# Replacements in a nanobody against a DUF3718 protein

The target is a DUF3718 domain-containing protein from Pseudidiomarina.

Target sequence: MLFWGSKSTSALAIVFISFVLMSYTAPSHAQYRANGDDLALLFCSYVQANDSTGFRNALRDLRLRLRDIYPRVRCNGSSMIQFSASSNAYDIGRFIAHSVLIDDLYSSGDIAWVKNQEPTHPIAEVVRARSQAARSDR

Starting nanobody, numbered sequentially along the chain: EVQLVESGGGQVETGGSLRLSCQASGSLSRFYAFAWFRQRPGKEREFVATILQSSGSTTYGSSVKGRFTISRDNAKSTVYLQMNSLKPEDTAVYYCYALRGLRASWGQGTQVTVSS

Structure prediction before any mutation:
Amino acid sequence: MLFWGSKSTSALAIVFISFVLMSYTAPSHAQYRANGDDLALLFCSYVQANDSTGFRNALRDLRLRLRDIYPRVRCNGSSMIQFSASSNAYDIGRFIAHSVLIDDLYSSGDIAWVKNQEPTHPIAEVVRARSQAARSDR
Amino acid sequence: EVQLVESGGGQVETGGSLRLSCQASGSLSRFYAFAWFRQRPGKEREFVATILQSSGSTTYGSSVKGRFTISRDNAKSTVYLQMNSLKPEDTAVYYCYALRGLRASWGQGTQVTVSS
Repeated sequence: MLFWGSKSTSALAIVFISFVLMSYTAPSHAQYRANGDDLALLFCSYVQANDSTGFRNALRDLRLRLRDIYPRVRCNGSSMIQFSASSNAYDIGRFIAHSVLIDDLYSSGDIAWVKNQEPTHPIAEVVRARSQAARSDR
Repeated sequence: EVQLVESGGGQVETGGSLRLSCQASGSLSRFYAFAWFRQRPGKEREFVATILQSSGSTTYGSSVKGRFTISRDNAKSTVYLQMNSLKPEDTAVYYCYALRGLRASWGQGTQVTVSS
């Protein structure tokens, strides 16, 4: 009867559940780093700053092409095109949208993303035009 | 492996200034770029400023442009963030970032608190 009031087992169970939940959330945040590695954060920084020149120079200096990084780079879970839109980074967003391979626009979810954008969104307009042109060239 | 040690964080009043330092293990000439990122309470980590090592060319986040300055001192192997006209919204943990080749390194972070 006296040991029934023991809170030790209940406290251990609560703490154990908390550690398990925190562990599972940590892999979700680590996915951001795993999808784009730490190199990707440099490119995300140029996107966030609307610095098209810095972005292009970084590709050149590191001997990378946009196709080498675009499918792998996620900025807060978004593609660089989607992240440019949420950052109001219209210059670099338009540049990337013009330059990305059409297949990567599809595989990165950018064509689906465009469906939720205003018809006149400056970056979404470029993605729509690219998609329409690709269908016309068949 | 590169080690980065931030310092210079602390508490300051609105409108005040702070200078953050990030000392790198070894010569800065081995790096492509340095940056500062910050994480505000309840927010995701965000870009603050970048400096390219060879050219000294800089890039700033829109919320800090005109108020913050990134710089480096090659002789001291140190990267700086001068923060002027501080606002309560600048309250965050500030992280130093360094890119060597295709590998990045992070500091442990330093707390900046701007009181109203």

All structures and binding outcomes here are computed by a model, not measured.

## Round 1: S57→R

Does S57→R impair binding to the target?

Prediction: No, it greatly improves binding. In the binder's CDR2, S57 has no lasting contact, whereas R57 forms a salt bridge with target D51 and rests against target T53. Arginine's reach and positive charge probably account for the gain. This design becomes the running best.

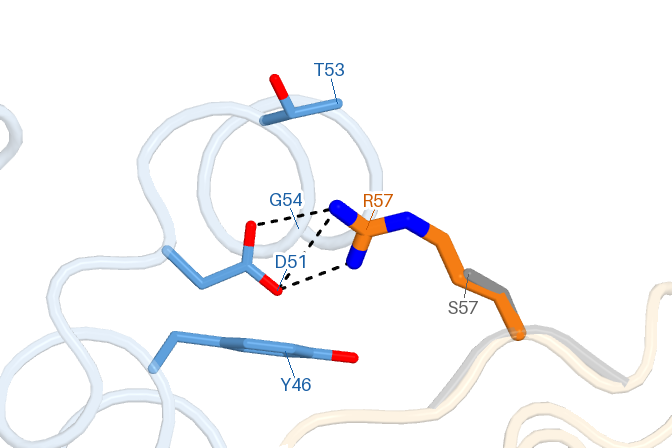
S57→R near target D51 and T53, with the old binder laid onto the new pose, the old side chain gray, the new one orange and target residues blue. Throughout, dashed lines are the polar contacts of just the one model drawn; the text counts only contacts that most of the models share.

## Round 2: L99→R

In what direction, if any, would L99→R move binding?

Prediction: Sharply downward. The binder's L99, in CDR3, lies against target L39. The variant cannot be placed reliably, so its contacts are unknown, but a charge plausibly suits this nonpolar patch poorly. L99 stays.

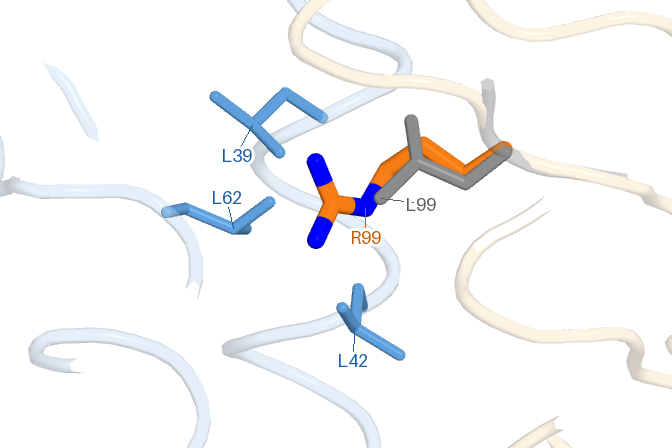
L99→R laid onto the earlier pose, near target L39, L42 and L62.

## Round 3: A104→P

If A104→P went into the binder, would the complex be more or less stable?

Prediction: Much less stable. Both residues touch target D38 from CDR3, but with proline the binder shifts and its L99 reaches target L62. The contacts do not explain the loss, though proline may constrain the backbone unfavorably. The running best keeps A104.

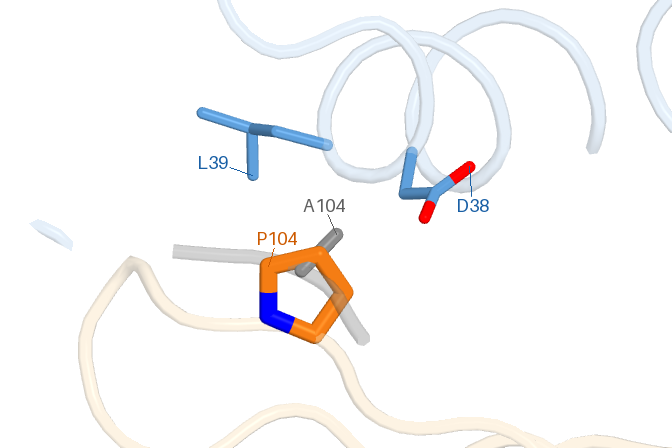
A104→P beside target D38 and L39.

## Round 4: L102→I

Does L102→I impair binding?

Prediction: Yes, severely. In CDR3, the binder's L102 spans target L39 and L62. Isoleucine keeps only the L39 contact, and the pose moves. Since the side chains are similar in size and both nonpolar, branching closer to the backbone is the likely problem. L102 is retained.

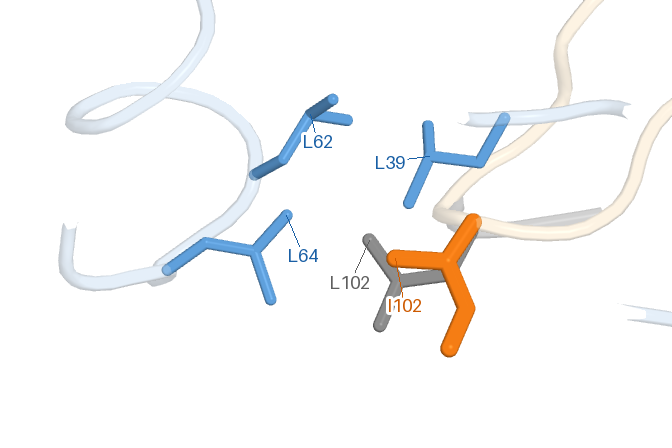
L102→I near target L39, L62 and L64.

## Round 5: Y97→L

Which way, if at all, would Y97→L move binding?

Prediction: Far downward. The binder's Y97, in CDR3, hydrogen-bonds to the backbone of target D38, while L97 finds no steady partner. The binder shifts, its Y32 lets go of target D61, and its L99 trades target L39 for L42. The ring may help hold the binder's orientation. Y97 stays.

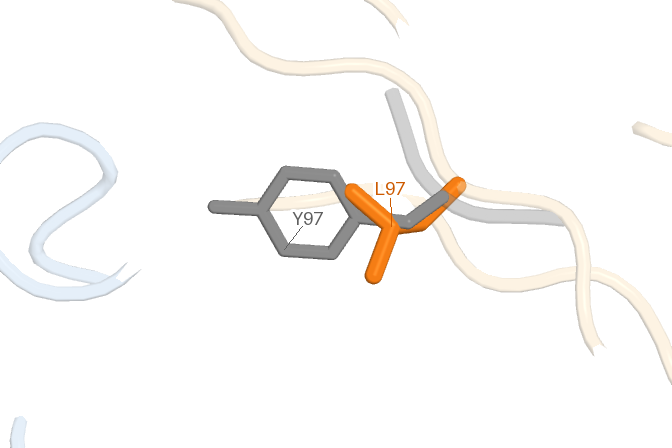
Y97→L, with the old binder laid onto the new pose and no target residue near enough to draw.

## Round 6: T59→H

Would T59→H make the complex more or less stable?

Prediction: Much less stable. The binder's T59, in CDR2, fits against target Y46 and D51 and hydrogen-bonds to the latter. Histidine yields no dependable pose, perhaps because its ring cannot reproduce that compact arrangement. The running best is unchanged.

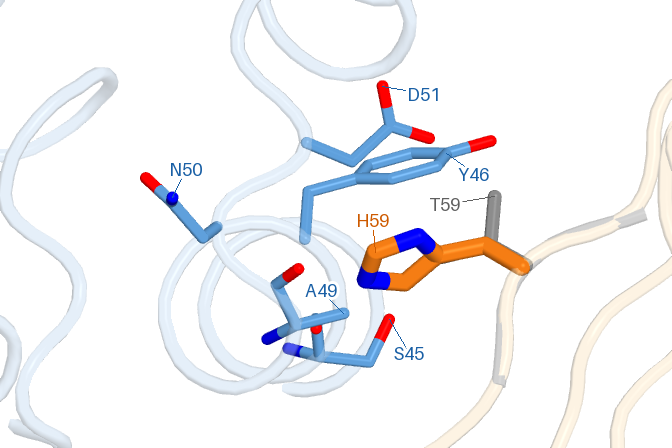
T59→H laid onto the earlier pose, near target Y46, A49 and D51.

## Round 7: Y32→H

Does Y32→H impair binding?

Prediction: No, it improves binding. In CDR1, the binder's Y32 touches target L42, D61 and L62 and hydrogen-bonds to D61. Histidine gives up L42, keeps the others and bonds to the D61 backbone.

Elsewhere, binder L52 meets target N57 and A58, and binder S54 gains a hydrogen bond to target D61, although binder L102 leaves target L39 and L62. The smaller ring may let CDR2 settle against the target helix. H32 joins R57 in the running best.

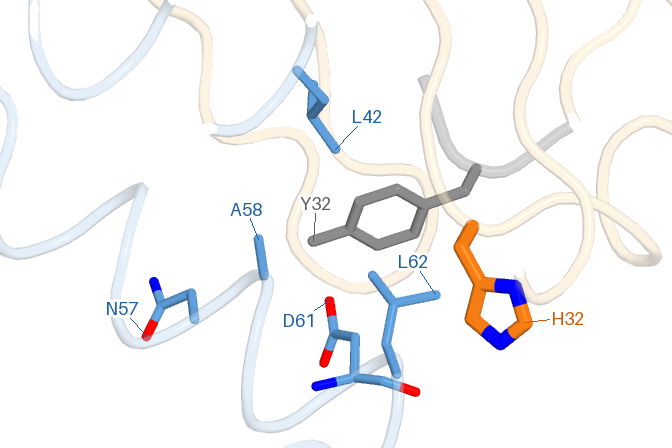
Y32→H near target L42, N57, A58, D61 and L62.

## Round 8: H32→F + R57→S

In what direction, if any, would H32→F + R57→S move binding?

Prediction: Steeply downward. The binder's F32, whose side chain cannot hydrogen-bond, loses target D61 and touches only L62. Binder S57 loses the salt bridge to target D51 and the contact with T53, and binder L52 parts from target A58. Either replacement could contribute, and this round cannot separate them. Neither is kept.

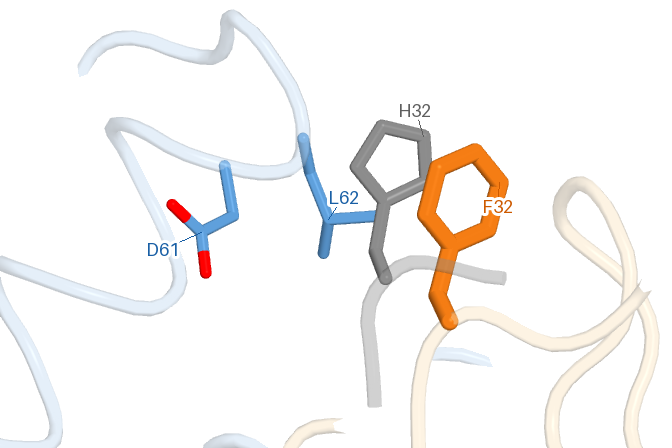
H32→F beside target D61 and L62.

## Round 9: S54→T + L99→I

If S54→T + L99→I went into the binder, would the complex be more or less stable?

Prediction: More stable. In CDR2, binder S54 hydrogen-bonds to target D61, which T54 only grazes. Binder L99 by now touches target L39 and L62, and I99 keeps just L39. Binder H32 also stops pressing against target D61, though its hydrogen bond survives.

The gains lie elsewhere: binder Y97 now rests on target L42 and bonds to its backbone, and binder L102 regains target L62. A better-seated CDR3 may explain the result, but neither replacement can be credited alone. Both enter the running best.

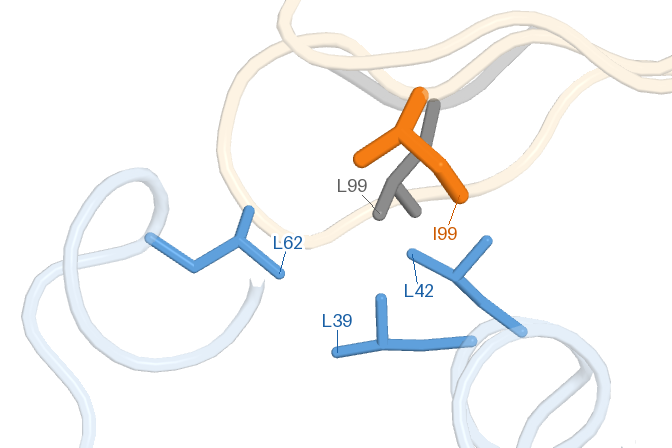
L99→I near target L39, L42 and L62.

## Round 10: L52→T + R57→V

Does L52→T + R57→V impair binding?

Prediction: Yes, greatly. In CDR2, binder L52 covers target Y46, N57 and A58, while binder R57 engages target D51 and T53. The variant has no trustworthy pose. Shortening both side chains probably sacrifices packing along with the salt bridge, in unknown shares. L52 and R57 remain.

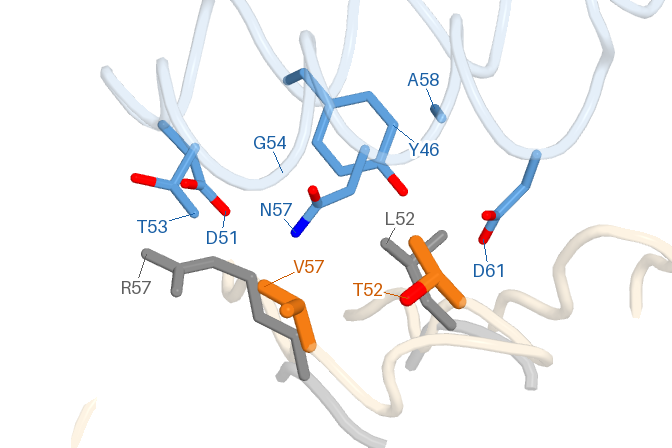
L52→T + R57→V near target Y46, D51, T53, N57 and A58.

## Round 11: L102→F

Which way, if at all, would L102→F move binding?

Prediction: Downward. Binder L102 sits among target L39, L62 and L64, and phenylalanine exchanges L62 for target R72. Binder Y97 also loses its hold on target L42, and framework W106 no longer lies against target D38. As with isoleucine, nonpolar character seems insufficient without leucine's shape. L102 stays.

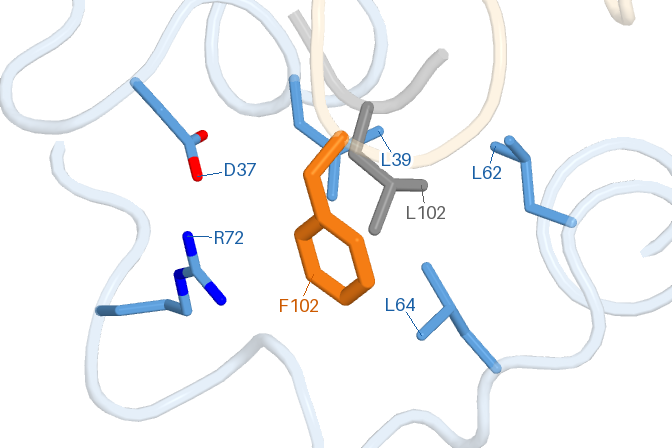
L102→F among target L39, L62, L64 and R72.

## Round 12: Y97→R

Would Y97→R leave the complex more or less stable?

Prediction: Far less stable. Binder Y97 bonds to the backbones of target D38 and L42 and leans on L42. Arginine instead makes a salt bridge with D38 and touches target L41.

The pose moves, bringing binder F47 to target Q48 and binder I99 to target D38 and L42. However, binder H32 loses its bond to target D61, binder L52 leaves target N57, and binder L102 leaves target L62. The new salt bridge apparently cannot repay this disruption. Y97 is retained.

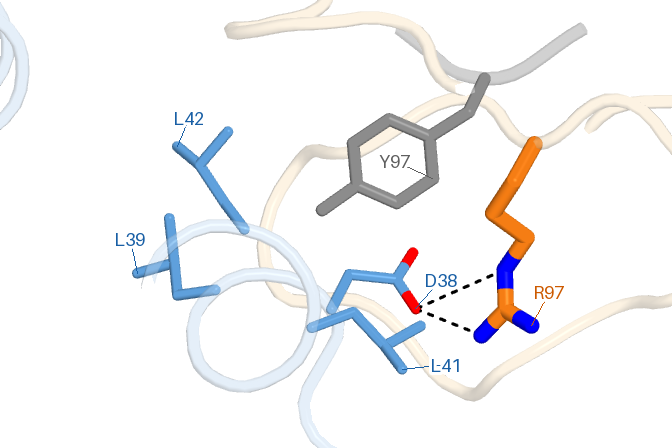
Y97→R near target D38, L41 and L42.

## Round 13: Y97→F

Does Y97→F impair binding?

Prediction: No, binding is left about the same. Binder F97 lacks tyrosine's hydrogen bonds and its contact with target L42, but rests on target D38, while binder H32 again presses against target D61. Set beside leucine and arginine, this suggests that the aromatic ring matters more than the hydroxyl. With no clear gain, the running best keeps Y97.

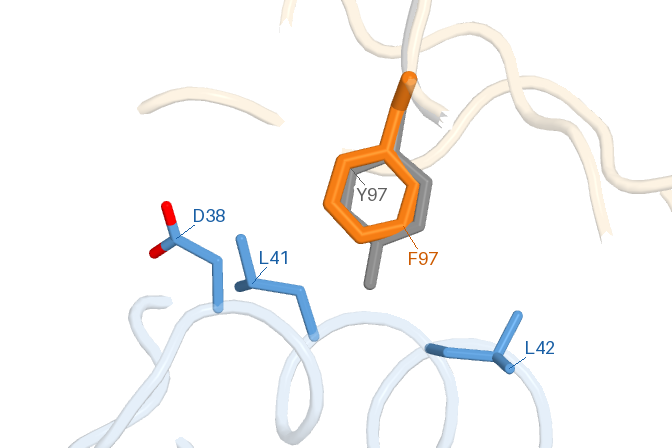
Y97→F near target D38, L41 and L42, with the old binder laid onto the new pose.

## Round 14: R57→S

In what direction, if any, would R57→S alone move binding?

Prediction: Strongly downward. Serine forfeits the salt bridge with target D51 and the contact with T53, merely brushing target N57. Binder L52 also loses target Y46. This reversal supports the reading of round 1 and suggests that R57→S could suffice to explain round 8. R57 stays.

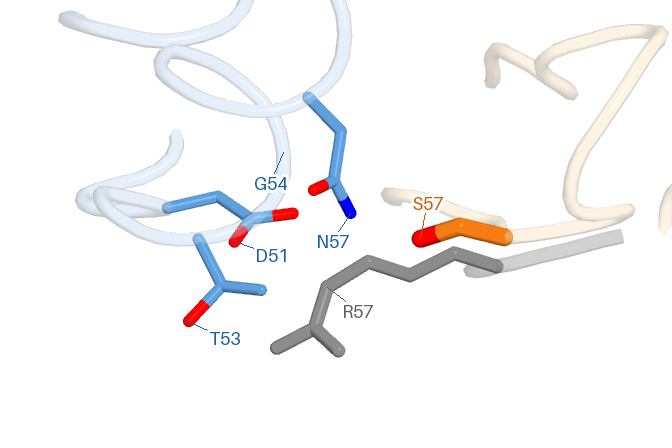
R57→S near target D51, T53 and N57.

## Round 15: T59→A

With T59→A in the binder, would the complex be more or less stable?

Prediction: Much less stable. Alanine lacks the hydroxyl that binder T59 offers target D51 and has less surface to set against target Y46. No reliable pose emerges. Since both smaller and larger residues fare poorly, the site seems to need threonine's particular fit. T59 remains.

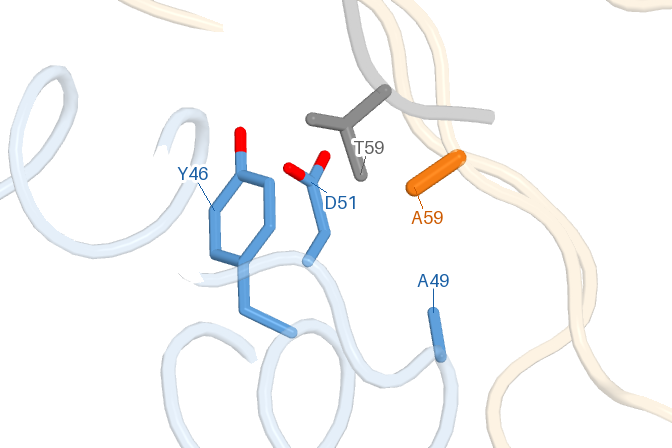
T59→A near target Y46, A49 and D51.

## Round 16: T50→I + T59→S

Does T50→I + T59→S impair binding?

Prediction: Yes, severely. In CDR2, binder T50 touches target L42, and binder T59 engages target Y46 and D51. The variant's placement is too uncertain to give contacts. Isoleucine may crowd its site, or serine may miss threonine's methyl group despite keeping a hydroxyl. Neither replacement is tested alone, and neither is kept.

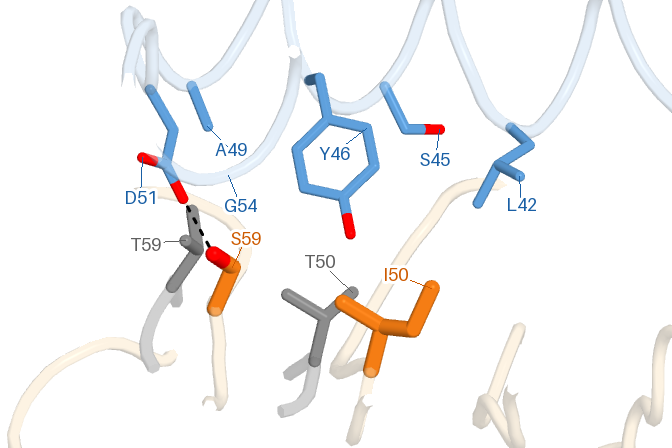
T50→I + T59→S near target L42, S45, Y46 and D51.

## The design with Y32→H + S54→T + S57→R + L99→I

The best design overall is: EVQLVESGGGQVETGGSLRLSCQASGSLSRFHAFAWFRQRPGKEREFVATILQTSGRTTYGSSVKGRFTISRDNAKSTVYLQMNSLKPEDTAVYYCYAIRGLRASWGQGTQVTVSS

It is predicted to bind far better than the starting nanobody, and its interface is modelled with confidence.

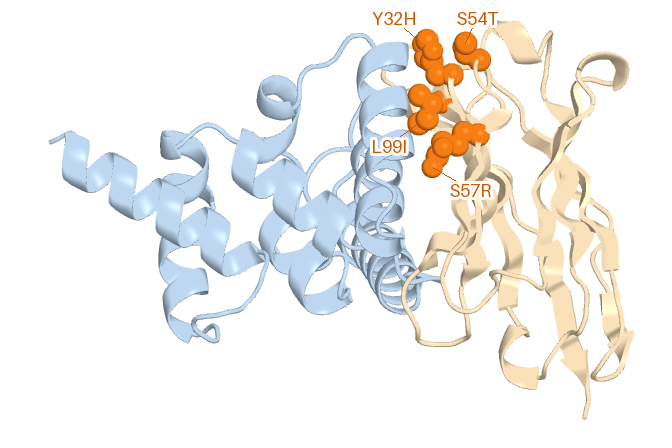
The whole final complex, with the target pale blue, the binder pale orange and side chains that differ from the start as orange spheres.

## What this target wants from a binder

Around target D51, the predictions favor a long, positive arginine at binder position 57 and a compact, hydrogen-bonding threonine at 59. Binder L52 lies nearby, against target Y46, N57 and A58, though its contribution is never isolated. Opposite target D61, histidine is preferred to tyrosine at binder position 32.

Along target D38 and the leucine-rich patch of L39, L42, L62 and L64, the predictions favor a closely fitted CDR3: an aromatic ring at 97, an aliphatic residue at 99, leucine at 102 and alanine over proline at 104. Binder I99 is supported only together with T54. The framework's F37, E44, F47 and W106 also meet the target, E44 through a salt bridge with target R33, but their preferences are untested.

The predictions argue against shortening binder R57, replacing T59, putting arginine at 97 or 99, or reshaping L102. Judge a new contact by what happens across the whole interface, since even an added salt bridge can accompany much weaker predicted binding.